The starting design is a 77-residue minibinder with two helices, and it has no clearly defined position on its target, ribosomal-protein-alanine N-acetyltransferase from Paracoccaceae. All structures and binding effects here are computed, and none has been measured.

Target sequence: MVNTLISPPTIRTERLVLRAPASEDLPAWTAFLASKRTAHVGGTKNEAEAFVDFAALIGHWTLRGYGRWMLVNPDNDELLGSVGLFYPVGWPEPEIAWTMFEAAEGKGYAFEAAIATRDFAYGNLGFNTVVSCIAPGNDRSIALAERMGAAFERYFQHADIGQMAVYRHLGPTECGH

Starting design: MGMSLSEIQEELMRFLNKINQVAMEALYEYKEENDMSEEEFEKASEFLFKILRKLQRAAFKFFKKLEEEEEEEEEEN

Folding the sequences together gives this model.
């Protein structure tokens, strides 16, 4: 085998399931990436670009041993977005990243999933620190990071996306690890 | 018009992060104006971030305690 396939573990929270991405998620992911809501994640994408993006979302698990889960309401299997660990080439450090579909906003789901992700990073993966990289002006994501206790640390210049703010999360000790 | 506890916490964290940004920008300007070495800048930046981080951690602990007290009062009623 060219590499070892990684089966993403499932995380269950009070209201949510964080599960492995599946091919059935591609249509919803494509629709999200075509929407105006992607301004803070690199702009709108067509079907071909969305396919590559989703393939990379899946492949990240194999390449890094961690990645982004699909966020699901367990009562009806509704796909709510994606939350997880993200460290593509060109990123300064591994980050907790979140993407919420419009219908799932304002319900505390991103916070709940991001906290679970941070606990996974510290408890299961042995991380000593983790960040979130957020575009300046993405007030909603900044507010979420701040609510989680993350601190603005520095700016980072990404070759394609431009200026990003690096927010450093509370460490393992502060999170009970 | 009163702010909830979580809204107050969010505003405070936003304010402290703004202070962090302003402080780091000021340190960079000082570095450029005074020919501070990269090593000196890195050490000063690390020290400044540690101070600001301690303030944010204290604020976070304070609001977490207040939220727990509010939840306990609601459960008792």
């Amino acid at each position: 085998m060219v590499n070892t396939l990684i089966s993403p573990p499932t995380i269950r929270t009070e209201r949510l399931v964080l599960r492995a991405p599946a091919s059935e998620d591609l249509p919803a992911w494509t629709a999200f990436l075509a929407s105006k809501r992607t301004a803070h994640v690199g702009g709108t994408k067509n079907e071909a670009e969305a396919f590559v993006d989703f393939a990379a979302l899946i492949g990240h698990w194999t390449l890094r041993g961690y990645g982004r889960w699909m966020l699901v309401n367990p009562d009806n299997d509704e796909l709510l977005g994606s939350v997880g660990l993200f460290y593509p080439v060109g990123w300064p450090e591994p980050e907790i990243a979140w993407t919420m579909f419009e219908a799932a906003e304002g319900k505390g789901y991103a916070f709940e999933a991001a906290i679970a992700t941070r606990d996974f990073a510290y408890g299961n993966l042995g991380f000593n620190t983790v960040v979130s990289c957020i575009a300046p002006g993405n007030d909603r994501s900044i507010a979420l990071a701040e609510r989680m206790g993350a601190a603005f640390e520095r700016y980072f210049q990404h070759a394609d996306i431009g200026q990003m703010a690096v927010y450093r999360h509370l460490g393992p000790t502060e999170c009970g690890h | 018009m009163g702010m909830s506890l979580s809204e107050i916490q969010e505003e405070l964290m936003r304010f402290l992060n703004k202070i962090n940004q302003v402080a780091m920008e000021a340190l960079y300007e000082y570095k450029e104006e005074n020919d501070m070495s990269e090593e000196e800048f890195e050490k000063a930046s690390e020290f400044l971030f540690k101070i600001l981080r301690k303030l944010q951690r204290a604020a976070f602990k304070f609001f977490k305690k207040l939220e727990e007290e509010e939840e306990e009062e609601e459960e008792e009623n």

Each mutant is compared with the baseline, the best design so far. Mutations are always in the binder.

Does L52H leave binding unchanged?

Prediction: No, binding goes down. Neither the leucine nor the histidine version of helix 2 docks reliably, so contacts cannot explain the drop. The starting design remains the baseline.

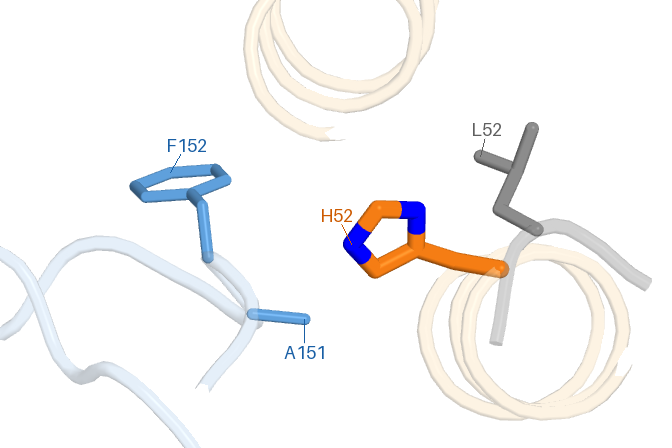
L52H near target A151 and F152, with the old side chain gray, the new one orange and target residues blue. In every panel, a dashed line is a polar contact in that particular model; the discussion ignores those that don't recur across predictions.

Does M24Q leave the binder's affinity intact?

Prediction: No, affinity actually increases, by a large margin. The binder now settles into a defined position, with Q24 in helix 1 lying against target F152 and hydrogen bonding to the backbone of target E153. Glutamine has similar reach to methionine but ends in an amide, which probably helps anchor the helix to this strand. M24Q becomes the baseline.

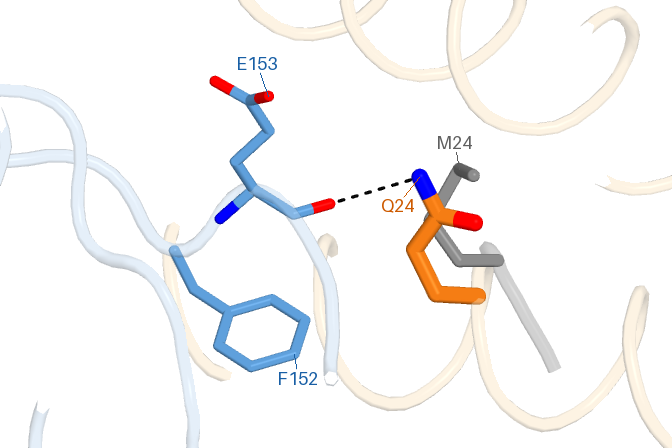
M24Q with target F152 and E153.

Is binding enhanced by R14K+N17S+E25D?

Prediction: No, it is greatly diminished, and docking becomes uncertain. In the baseline, binder R14 rests against target E146, and binder E25 hydrogen bonds to target Y155. Binder N17 hydrogen bonds to target E146 and the backbone of A150 and F152. All three replacements are shorter and may fall short of these partners, but their effects cannot be separated.

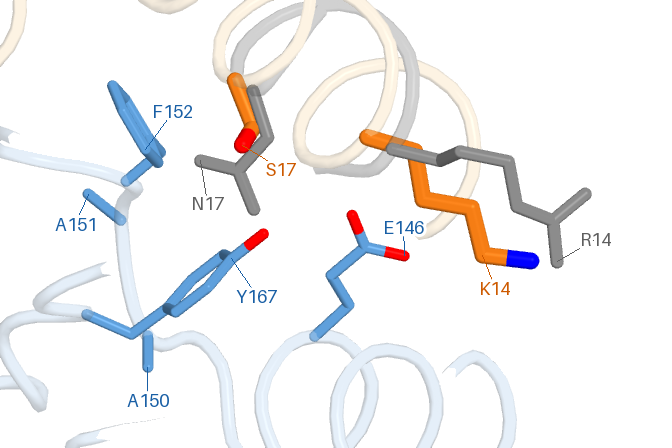
N17S and R14K laid onto the baseline's pose, with target E146, A150, A151 and F152.

Is Q21M+F49Y+Q56S expected to be affinity-enhancing or affinity-reducing?

Prediction: Strongly reducing. Binder M21 still meets target F152 but lacks the glutamine's hydrogen bond to target Y167. In helix 2, F49 lies across target A151, F152, E153 and R168, whereas Y49 keeps only E153, adding a hydrogen bond to it. Position 56 grazes target A151 either way. Binder F60 picks up target G149, but Q24 loses its hold on the strand, suggesting that the interface shifts.

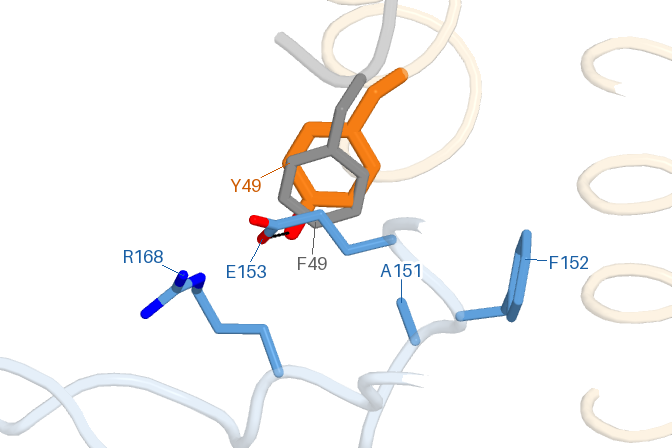
F49Y with target A151, F152, E153 and R168.

Does N20W+E25F+Q56Y leave binding unchanged?

Prediction: No, binding goes down sharply, and the binder has no dependable placement. Binder N20 normally sits against target F152 and hydrogen bonds to its backbone, E25 bonds to target Y155, and Q56 brushes target A151. Large aromatic rings may crowd these sites while removing useful polar groups.

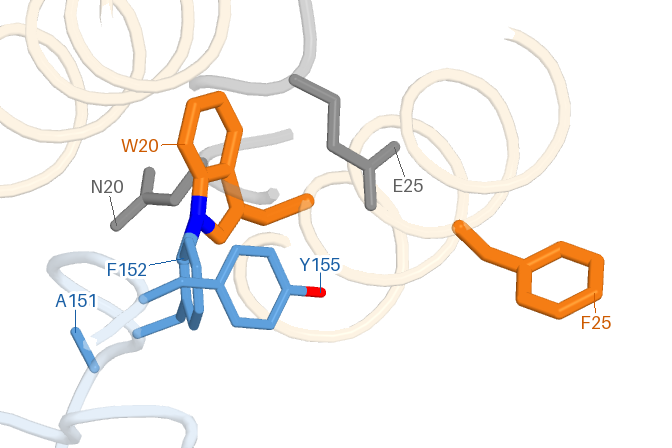
N20W and E25F with target A151, F152 and Y155.

Does N20H leave affinity intact?

Prediction: No, affinity drops steeply. This mutation alone is enough to unsettle the docking. Histidine can form hydrogen bonds, but its ring probably cannot reproduce the fit of asparagine's small amide against the backbone of target F152.

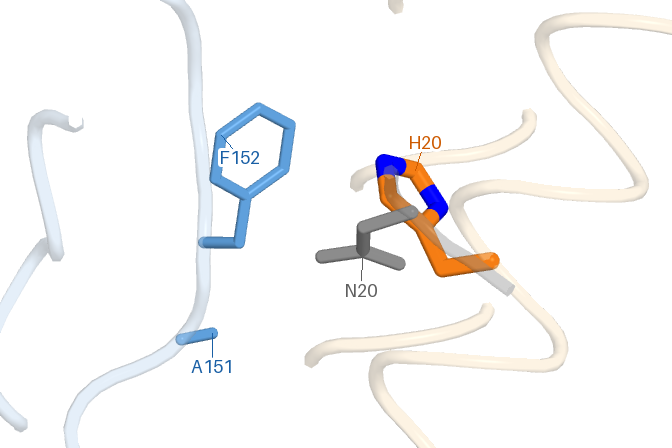
N20H with target A151 and F152.

Is binding enhanced by N17L+F49A+Q56R?

Prediction: No, it is much diminished, with no reliable docking. Leucine cannot make the side-chain hydrogen bonds of binder N17, and alanine removes the ring that covers target A151 to E153 and R168. Arginine puts a long, charged side chain where Q56 only skims target A151. Any of these could contribute.

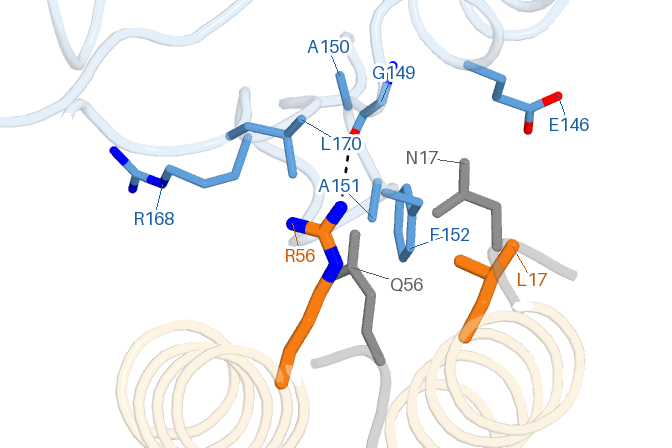
N17L and Q56R with target E146, A150, A151, F152 and R168.

Is N20Q+E25D+R57V expected to raise or lower affinity?

Prediction: Expected to lower it. Binder Q20 still touches target F152 but misses the backbone hydrogen bond, and D25 hardly reaches target Y155. V57 rests against target E174 without arginine's salt bridge, and binder M13 loses target E146. At 20 and 25 the functional groups are retained, which suggests that side-chain length matters.

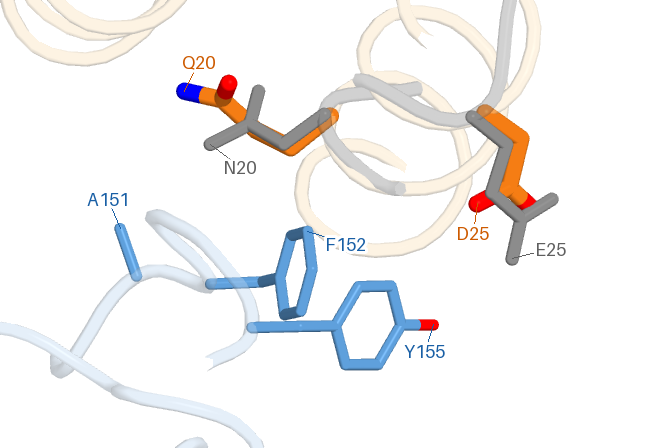
N20Q and E25D with target A151, F152 and Y155.

Does R14K+N17T+R57H leave binding unchanged?

Prediction: No, binding falls heavily, and the binder's position is again unresolved. The mutations alter binder R14's contact with target E146, N17's hydrogen-bond network and R57's salt bridge to target E174. Threonine, like serine, lacks asparagine's amide, making position 17 a plausible cause, though R14K accompanies both.

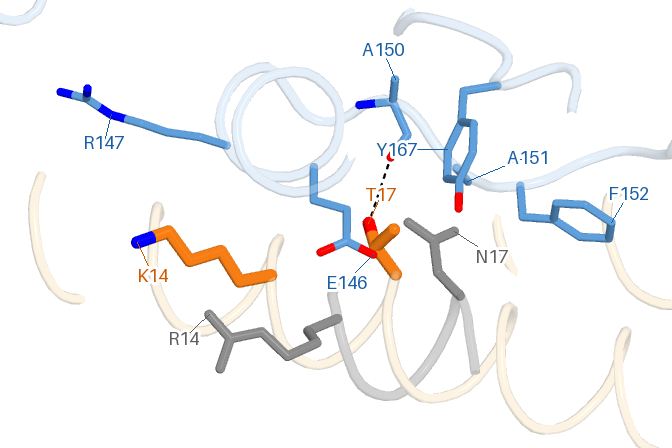
N17T and R14K with target E146, A150, A151 and F152.

Does N20R preserve affinity?

Prediction: No, affinity drops a long way, and the docked arrangement is no longer trustworthy. Arginine offers hydrogen-bond donors but is probably too long for the space beside target F152. Every replacement so far at binder position 20 is larger than asparagine, consistent with a tight fit.

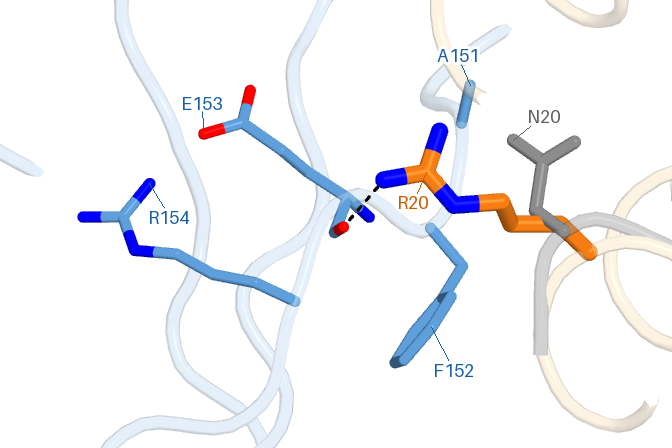
N20R with target A151, F152, E153 and R154.

Is binding enhanced by S6E+E25D?

Prediction: No, it is diminished. Near the start of helix 1, S6 has no lasting target contact, whereas E6 forms a salt bridge with target R147. However, the shorter D25 again loses the hydrogen bond to target Y155, and binder M13 parts from target E146 and G149. These losses appear to outweigh the new charge pair.

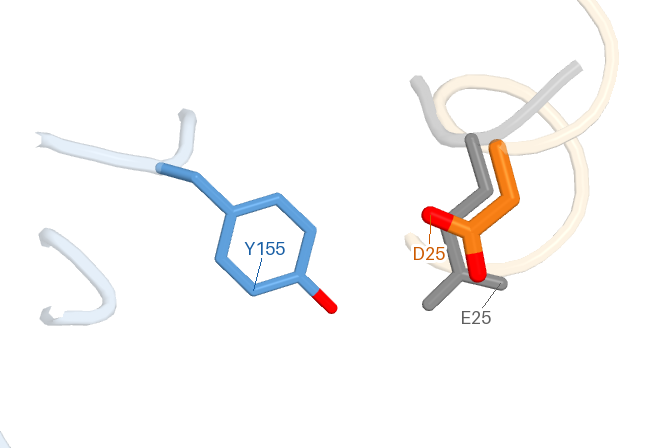
E25D with target Y155.

Is E10L+R53Y expected to be affinity-enhancing or affinity-reducing?

Prediction: Expected to be enhancing. Binder E10 only grazes target R147, while L10 nestles against E146 and R147, whose side chains have nonpolar stems. Binder R53 makes glancing contact with target R168 and H169, while Y53 lies against A151 and R168 and hydrogen bonds to the backbone of H169 and G171. Binder F60 gains target E174, although M13 loses E146 and G149.

Both mutations improve local contact, so they may share the credit. This mutant becomes the baseline.

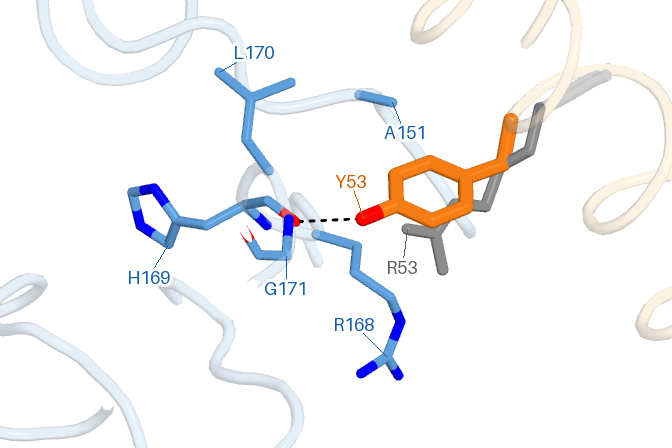
R53Y with target A151, R168, H169 and G171.

Does Q9Y leave binding unchanged?

Prediction: Yes, essentially unchanged. Binder Q9 has no persistent target contact, and Y9 reaches the loop residue G149 of the target. That extra touch seems to add little, and the baseline stays as it is.

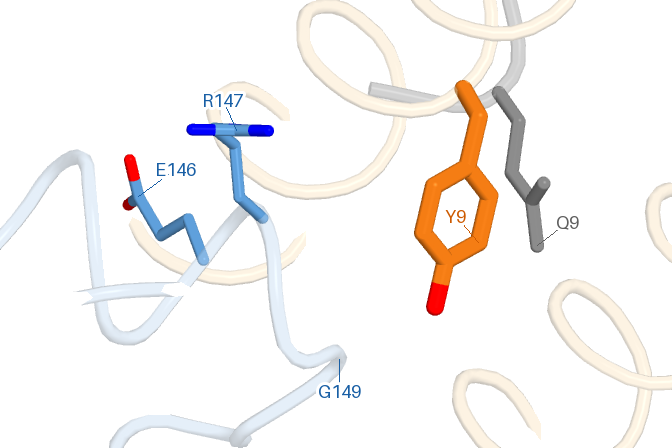
Q9Y with target E146, R147 and G149.

Does S6E+Q9Y+R57V leave affinity intact?

Prediction: No, affinity actually increases. Binder E6 again makes the salt bridge to target R147 that serine does not, this time with E25 retained. Y9 only brushes target R147 and G149. In this baseline, binder R57 touches target E174 without a salt bridge, so valine keeps the contact at little apparent cost. The new charge pair is a plausible source of the gain, though it is not isolated. All three mutations enter the baseline.

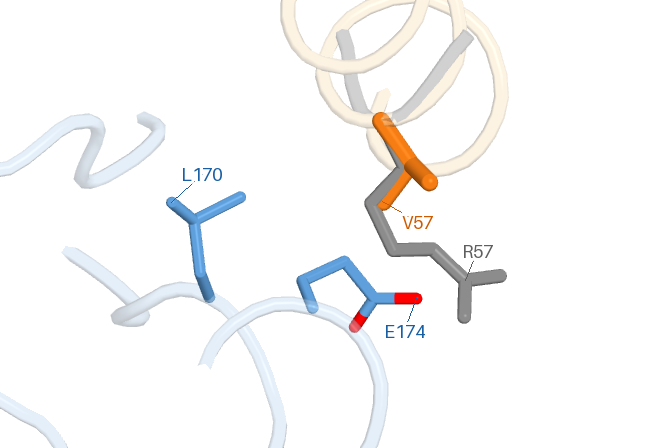
R57V with target L170 and E174.

Is binding enhanced by L5A+I51A+F60Y?

Prediction: No, it is diminished. Binder positions 5 and 51 stay out of steady target contact, though trimming them might loosen the binder's own core. Binder F60 covers target L170 and E174, whereas Y60 keeps only L170. Binder L10 also loses target E146, and Q24 loses its backbone hydrogen bond to target E153, hinting at a wider shift.

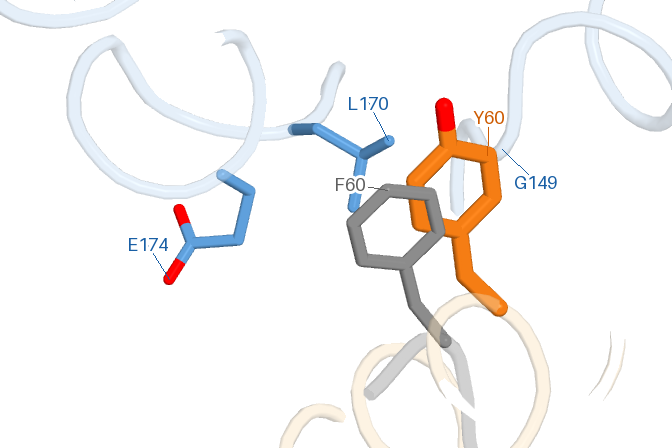
F60Y with target G149, L170 and E174.

Is R14H+Q21M expected to strengthen or weaken binding?

Prediction: Expected to do neither. Binder H14 stays against target E146, replacing arginine's salt bridge with a hydrogen bond. M21 meets target F152 just as Q21 does, and in this baseline the glutamine has no bond to target Y167 to give up. Binder L10 loses target E146 and Y53 loses target A151, with little net effect. The baseline is retained.

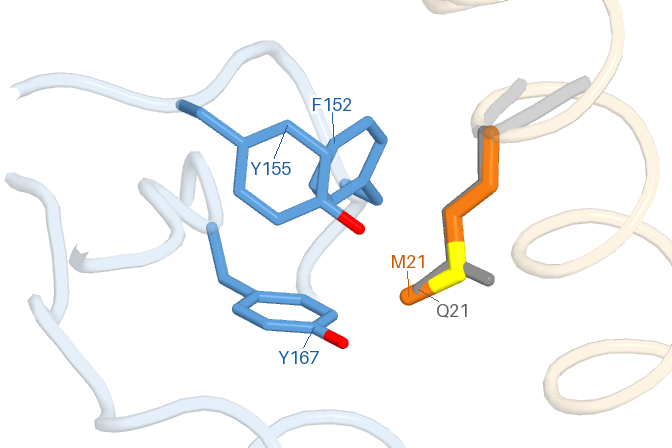
Q21M with target F152, Y155 and Y167.

The best design is M24Q+E10L+R53Y+S6E+Q9Y+R57V. It has a confidently modelled interface and is predicted to bind far better than the starting design.

Final design: MGMSLEEIYLELMRFLNKINQVAQEALYEYKEENDMSEEEFEKASEFLFKILYKLQVAAFKFFKKLEEEEEEEEEEN

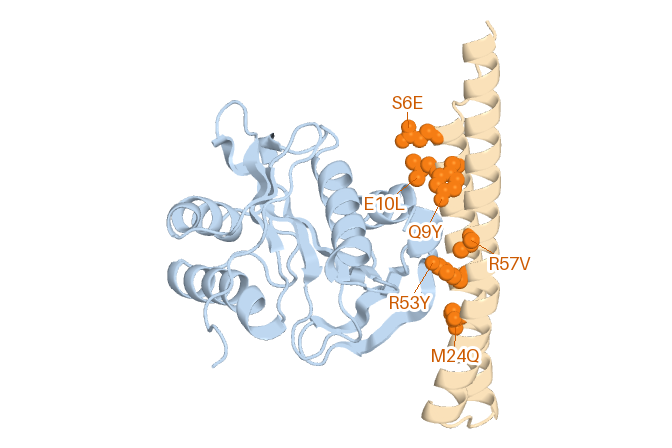
The final complex, with the target pale blue, the binder pale orange and side chains that differ from the start as orange spheres.

The predictions favor a binder that meets the backbone around target A150 to E153 with amides of the right length: asparagine at 17 and 20, and glutamine at 24. The evidence is most direct at 20 and 24, where single mutations have large effects. On either side, helix 1 is well served by glutamate at 25 reaching target Y155, glutamate at 6 pairing with target R147, and leucine at 10 against target E146 and R147. Arginine or histidine at 14 can engage target E146, and glutamine or methionine at 21 can meet target F152.

On helix 2, the predictions favor aromatic side chains: phenylalanine at 49 over target A151 to E153 and R168, tyrosine at 53 bonding to the loop backbone at target H169 and G171, and phenylalanine at 60 against target L170 and E174. Valine suffices at 57.

The clearest thing to avoid is a larger side chain at 20. Replacing N17, shortening E25 and changing F49 or F60 also accompany weaker predicted binding, though only in combined mutants, so those warnings are less certain.